Mutating a nanobody against a SnoaL-like protein

The target is a SnoaL-like protein from Microbacterium agarici, possibly one domain of it: MEINLPSDCGNAPRTIIVGEFVAKWAQGESDAVAEWLADEARWSIVGEGTHLGPRGSREAIPRITAERLDVLSIVAHGRFASCDGYLEAGTTRIAFSHVFRFAGASKSAKVAELRTYLVQTS

The starting nanobody, numbered sequentially along its chain: EVQLVESGGGLVQAGGSLRLSCAASGSISNIRAMGWYRQAPGKQRVVVASIFSDGSTLYSNSVKGRFTISRDNAKNTVYLQMNSLKPEDTAVYYCWLYTKDNEFYWGQGTQVTVSS

The predicted pose of the binder on its target:
């Protein structure tokens, strides 16, 4: 998989964590993704369903086997973060956005809520 | 507590190569990932490359194909092999590490200067 991260995001630990999370998510590495999720995590795939706990990652990884991930932006503030970008496989392109809420303000806090928007654009 | 020490920076002509090293010491437990970011004069810090505990790697688009990140688990050391260097690669390069407990550490940086 080709992975392109944004070159203009800051050096905040939460920004780096989001970049690593979305890369593992795009690769379909559900066990790795689960390590960032709090025990009470809620992961909503908007329009499809909500998955509970770290094992919800098994249902939230992409349905396509992507060849390319482009992350366009990563923004973090306080306990919140977001990112957007797209996945590509052959002629298929899926735009995505993730909105994160961490369990607390500390840098060690895990993801408590995650909302994912997916839009196939080709 | 973890301490990170970068080395291997210096002055090199365009097209040349450098290899950066970052040794981690102290109370090291459960490393999740190590990596590099860089900061050019007057610019913000940006991610360069990372390596996970499972050996998988990520690269920023600007260095992909030219830079290779690697890790020696026995020495808790991460390396950045930088080939085909360009003046745009001139920056202070910082090593970073984070643990499975989400504790984040970074070093003091090493200067890389690429002359045209």

All structures and binding effects here are computed, and none has been measured.

1. Do the binder mutations Arg32Thr + Phe104Tyr, in CDR1 and CDR3, hurt or help binding? They are predicted to hurt. One trades a positive charge for a short polar side chain, and the other adds a hydroxyl to a ring. Neither the start nor this variant can be placed reliably on the target, so contacts offer no explanation. The start remains the parent sequence.

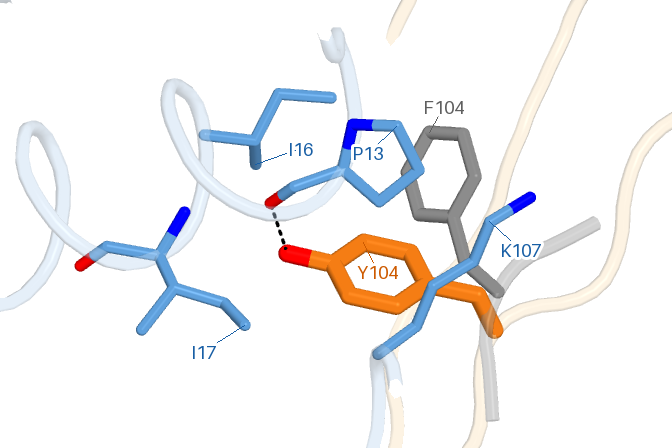
Phe104Tyr near target Pro13, Ile16, Ile17 and Lys107, with the old side chain gray, the new one orange and target residues blue. In every panel, a dashed line is a polar contact in that particular model; the discussion ignores those that don't recur across predictions.

2. Does Ser56Gln, in CDR2, make a better or a worse binder? A better one, by prediction. The serine version had no dependable placement, whereas Gln56 hydrogen-bonds to target Lys24 and Gln27. Its longer side chain probably reaches polar partners that serine cannot. This variant becomes the parent sequence.

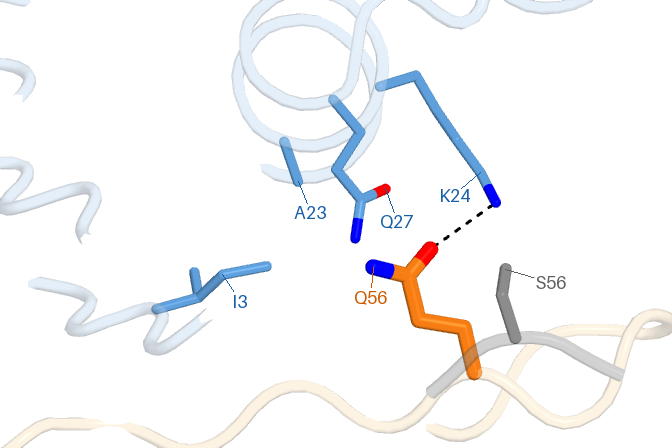
Ser56Gln beside target Ile3, Ala23, Lys24 and Gln27.

3. What does Phe104Gln do to binding? It sharply weakens predicted binding. The CDR3 ring rested against target Pro13 and Ile16, and with glutamine there the complex becomes uncertain. This parent sequence seems to depend on that nonpolar contact, and it keeps Phe104.

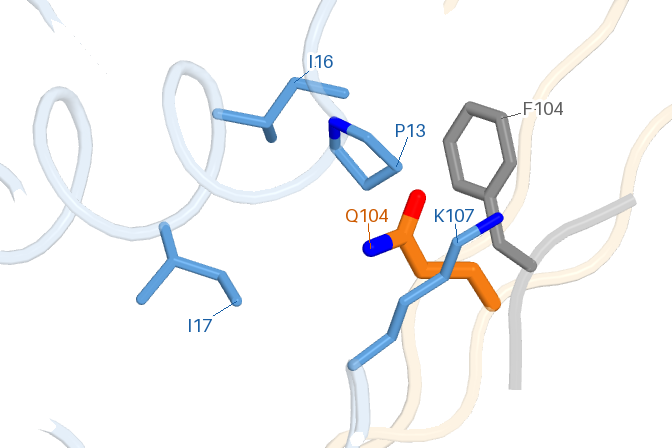
Phe104Gln beside target Pro13, Ile16, Ile17 and Lys107.

4. Does Gln56Glu hurt or help? It is expected to hurt badly. The hydrogen bonds to target Lys24 and Gln27 give way to an unresolved binding mode. A negative charge might seem suited to a nearby lysine, but glutamate cannot donate hydrogen bonds as an amide does, and it is costlier to strip of water. Either could matter, and Gln56 stays.

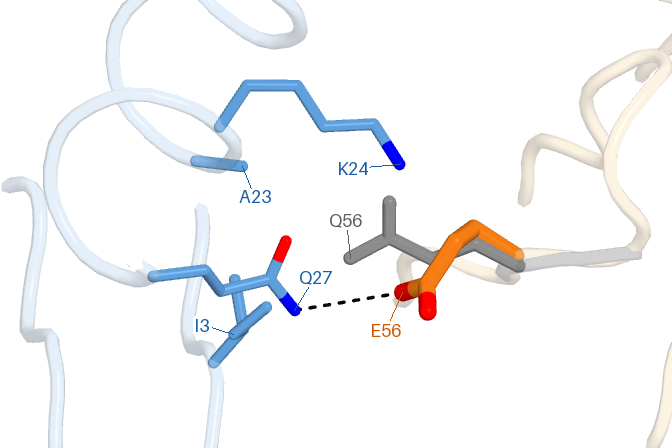
Gln56Glu beside target Ile3, Ala23, Lys24 and Gln27.

5. Would you judge the binder better or worse with Asn102Leu, in CDR3? Far better, as modelled. Asparagine hydrogen-bonded to the backbone of target Lys107 and touched Ser108, while leucine lies against target Ile17, Ser108 and Lys110. Nonpolar contact with the isoleucine and the lysine's carbon chain plausibly outweighs the lost bond. Elsewhere, binder Val47 gains a backbone hydrogen bond with target Cys9, and binder Ser50 bonds to target Glu20. Leu102 joins the parent sequence.

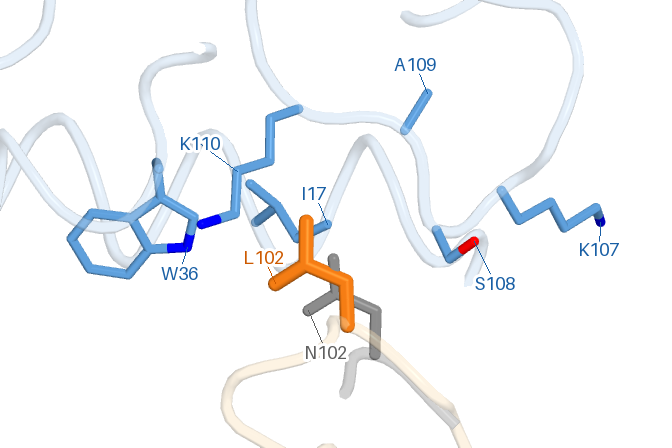
Asn102Leu among target Ile17, Trp36, Lys107, Ser108 and Lys110.

6. What does Phe104Gln do now that Leu102 is present? It again weakens predicted binding greatly. Phe104 covered target Pro13, Ile16 and Ile17, and without the ring no reliable complex emerges. Leu102 apparently cannot compensate, so the parent sequence stands.

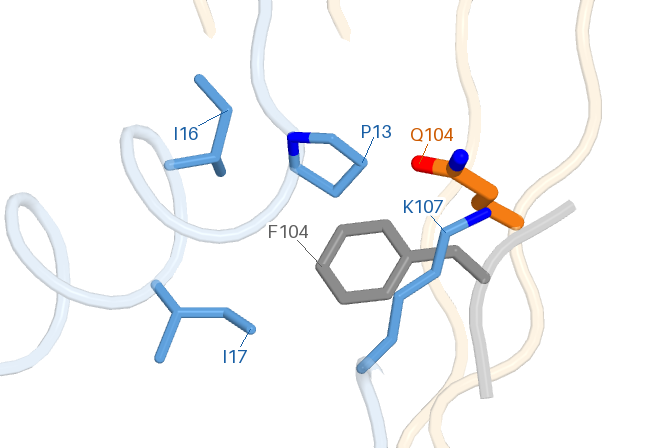
Phe104Gln near target Pro13, Ile16, Ile17 and Lys107.

7. Can you say whether Phe52Val + Tyr98Trp hurts or helps? The pair hurts severely in the prediction. Phe52, in CDR2, leaned on target Lys24 and Trp36, and Tyr98, in CDR3, on target Ile16 and Glu20. The variant cannot be positioned with confidence. Shrinking one ring may leave a gap and enlarging the other may cause crowding, but the effects cannot be separated. Neither mutation is kept.

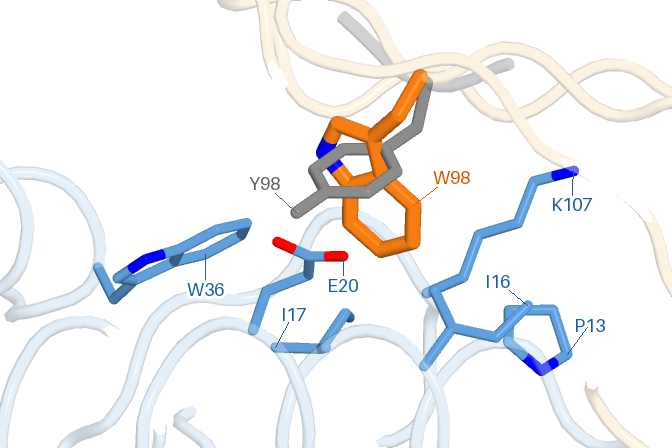
Tyr98Trp among target Ile16, Ile17, Glu20 and Trp36.

8. Is the binder better or worse with Leu58Thr + Phe104Trp? Much worse, by computation. Leu58, in CDR2, touched target Ile3, Leu5, Glu20 and Ala23, while the shorter threonine reaches only the first two. Trp104 retains the phenylalanine's partners and adds target Lys107, but binder Asn61 and Lys64 lose contacts with the target's N-terminal strand. A looser hold on that strand may be the cost, though neither mutation can be blamed alone. Both are dropped.

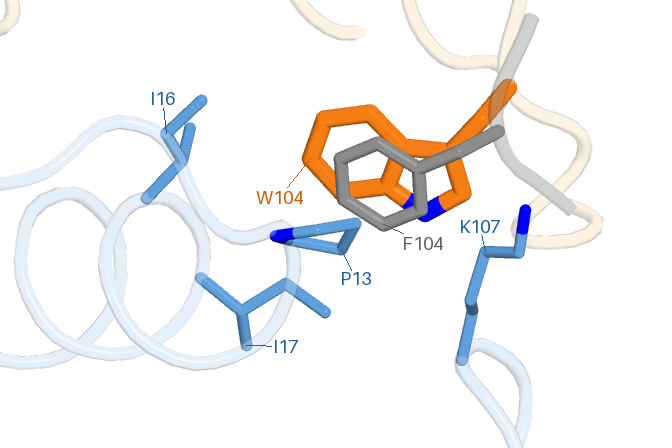
Phe104Trp beside target Pro13, Ile16, Ile17 and Lys107.

9. What does Tyr59Phe + Tyr98Ala do to binding? It causes a large predicted loss. Tyr59, in CDR2, only grazed target Leu5, whereas Tyr98 lay against target Ile16 and Glu20. The variant's placement is doubtful. Removing the ring at 98 is the more obvious suspect, but the missing hydroxyl at 59 could contribute. Both tyrosines stay.

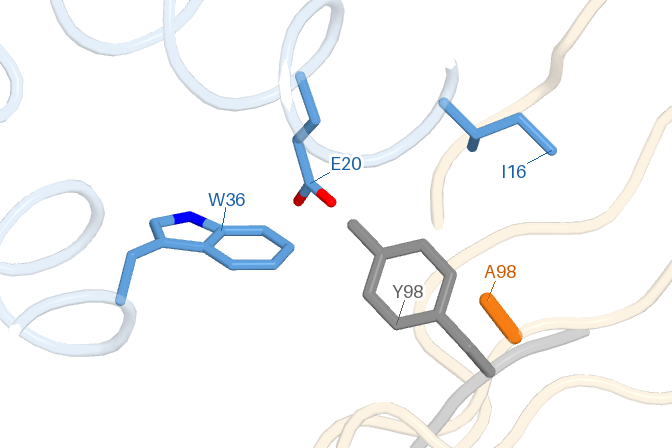
Tyr98Ala near target Ile16, Glu20 and Trp36.

10. Does Leu58Met + Phe104Gln hurt or help? It is predicted to help. Met58 keeps leucine's contacts with target Ile3, Leu5 and Ala23, giving up Glu20. Gln104 leaves target Pro13 and Ile17, still touches Ile16, and hydrogen-bonds to both the side chain and backbone of Asn11. Binder Arg32 also gains a salt bridge with target Glu20. Phe104Gln alone did far worse on this same parent sequence, so flexible methionine may permit a fit in which glutamine finds its partners. Methionine's value alone is untested, and both mutations are carried forward.

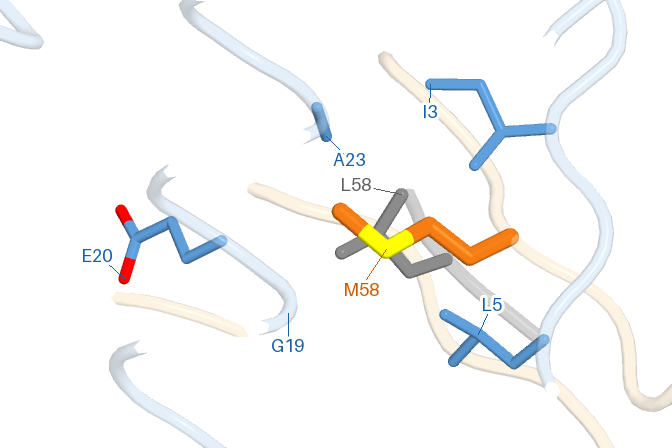
Leu58Met among target Ile3, Leu5, Gly19, Glu20 and Ala23.

11. Would Gln104Ile give a better or a worse binder? A far worse one is expected. Isoleucine touches target Pro13 but cannot make glutamine's hydrogen bonds to Asn11. The binder also shifts, and its framework residues Gln44, Val46 and Val47 lose contacts with target Asp8 and Cys9. With Met58 present, glutamine appears to help hold this target loop in place, and it is retained.

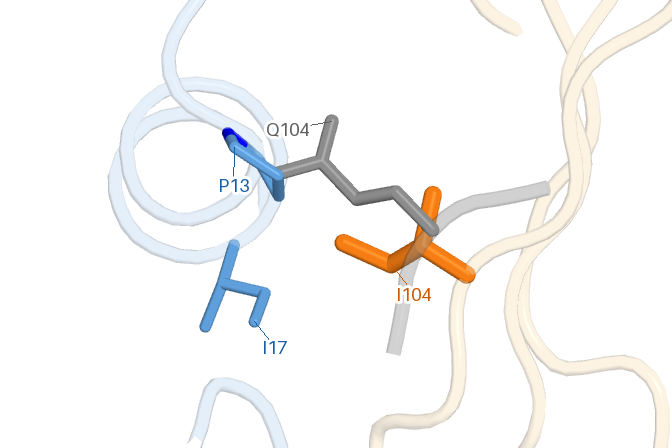
Gln104Ile near target Pro13 and Ile17, with the old binder laid onto the new pose.

12. What does Gln56Tyr + Gln104Tyr do to binding? It weakens modelled binding drastically. Gln56 hydrogen-bonded to target Gln27 and the backbone of Met1, while Gln104 bonded to target Asn11. With two bulky rings replacing these amides, no trustworthy arrangement is found. Either mutation could be responsible, and both glutamines remain.

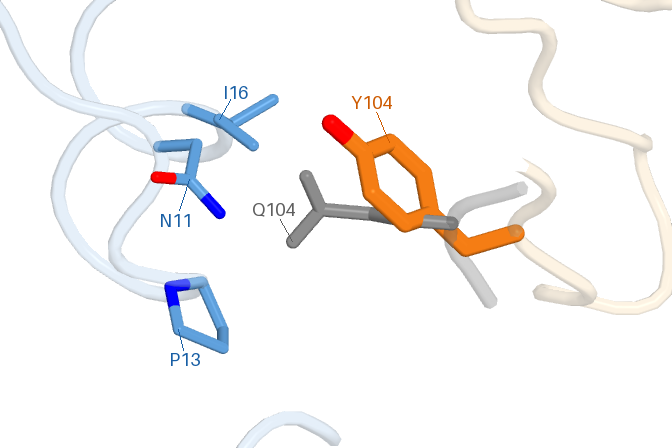
Gln104Tyr near target Asn11, Pro13 and Ile16, with the variant laid onto the earlier design's pose.

13. Does Leu102Phe hurt or help? It hurts considerably, according to the prediction. In the current parent sequence, Leu102 sits against target Trp36, Lys107 and Ser108, with a backbone hydrogen bond to Lys107. Phenylalanine touches target Glu35, Trp36 and Ser108 but loses Lys107, and framework bonds to target Asp8 and Cys9 disappear. The ring is probably too large to fit without displacing the binder, so leucine stays.

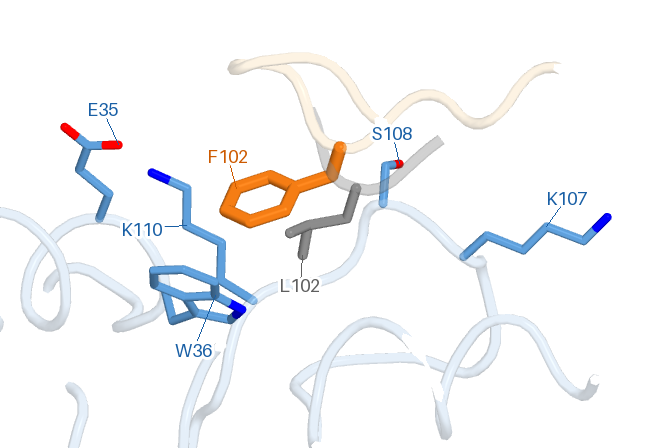
Leu102Phe among target Glu35, Trp36, Lys107 and Ser108, with the old binder laid onto the new pose.

14. Does Arg32Tyr leave us with a better or a worse binder? A much worse one, as computed. Arginine formed salt bridges with target Glu20 and Glu35. Tyrosine touches and hydrogen-bonds to Glu20 but carries no charge, and several framework contacts with target Leu5, Asp8 and Cys9 are lost too. This acidic patch seems to call for a positive side chain, and Arg32 is kept.

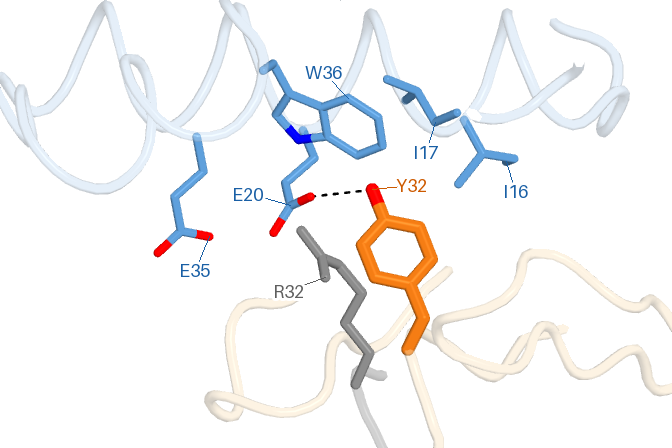
Arg32Tyr near target Ile16, Glu20, Glu35 and Trp36.

15. What does Tyr98Phe do to binding? Nothing notable, as predicted binding holds about steady. Both rings rest on target Ile16, suggesting that the hydroxyl contributes little. A few contacts change elsewhere, including the loss of binder Gln56's bond to target Met1. The parent sequence keeps tyrosine.

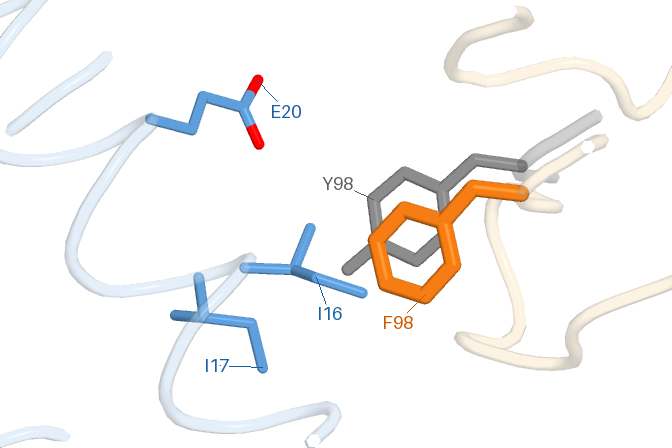
Tyr98Phe beside target Ile16, Ile17 and Glu20.

16. Does Met58Phe hurt or help? It is predicted to do great harm. Methionine nestled among target Ile3, Leu5 and Ala23, and with phenylalanine the binder's position becomes unclear. The site has accommodated leucine and methionine, so a broad, rigid ring probably has the wrong shape. Met58 stays.

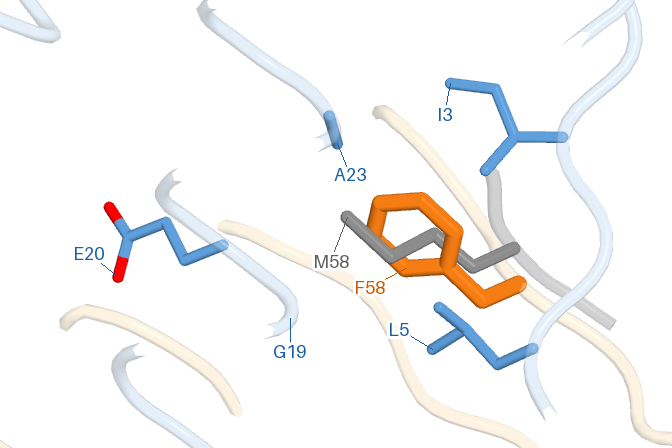
Met58Phe among target Ile3, Leu5, Gly19, Glu20 and Ala23.

17. Is the binder better or worse with Asp54Ser, in CDR2? Far worse, in the model. Aspartate formed a salt bridge with target Lys24, which neutral serine cannot replace, and the variant has no convincing placement. That charge pair likely helps anchor CDR2, and Asp54 is retained.

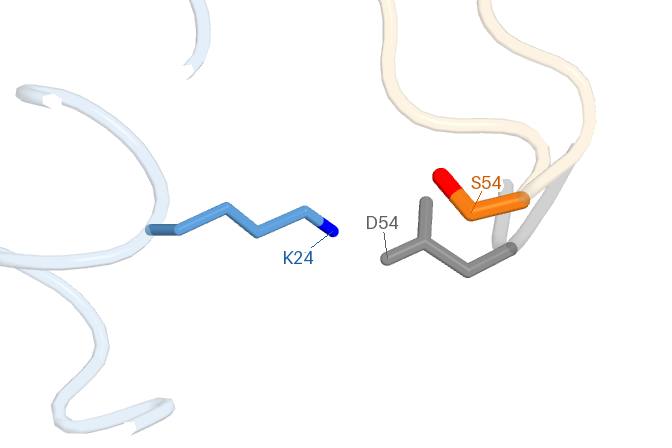
Asp54Ser beside target Lys24.

The best design overall is variant 10, carrying Ser56Gln + Leu58Met + Asn102Leu + Phe104Gln. It is predicted to bind far better than the start, and its interface is modelled with confidence.

Its sequence is: EVQLVESGGGLVQAGGSLRLSCAASGSISNIRAMGWYRQAPGKQRVVVASIFSDGQTMYSNSVKGRFTISRDNAKNTVYLQMNSLKPEDTAVYYCWLYTKDLEQYWGQGTQVTVSS

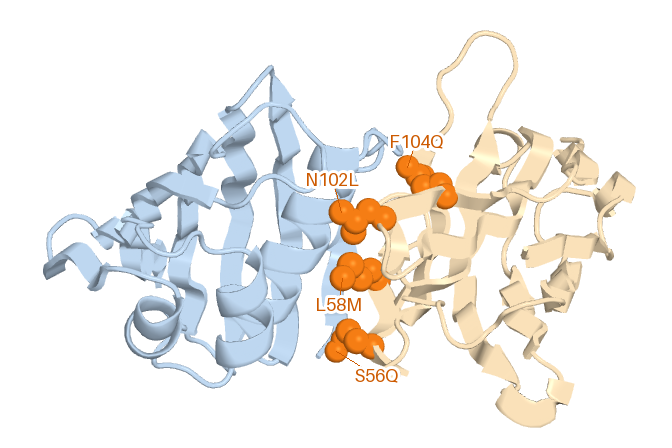
The whole final complex, with the target pale blue, the binder pale orange and side chains that differ from the start as orange spheres.

What does this target want from a binder? The predictions favor a hold on its N-terminal strand and the loop that follows. Binder Tyr59 and Asn61 make backbone hydrogen bonds with target Ile3 and Leu5, while binder Gln44, Val46 and Val47 engage target Asp8 and Cys9. Alongside them, binder position 58 suits a flexible nonpolar side chain, and 56 a neutral amide reaching target Gln27.

On the target's helices, the predictions favor complementary charges, with binder Arg32 facing Glu20 and Glu35, and binder Asp54 facing Lys24. In CDR3, tyrosine or phenylalanine at 98 serves against target Ile16, and leucine at 102 fits beside target Trp36 and Lys107. Glutamine at 104 bonds to target Asn11, but it is favored only together with Met58.

The predictions argue against removing the charges at binder positions 32 and 54, placing an acid at 56, putting phenylalanine at 58 or 102, or replacing Gln104 with isoleucine. The losses seen with mutations at 52 and 59, and with tryptophan or alanine at 98, come only from paired changes, so those warnings are less certain.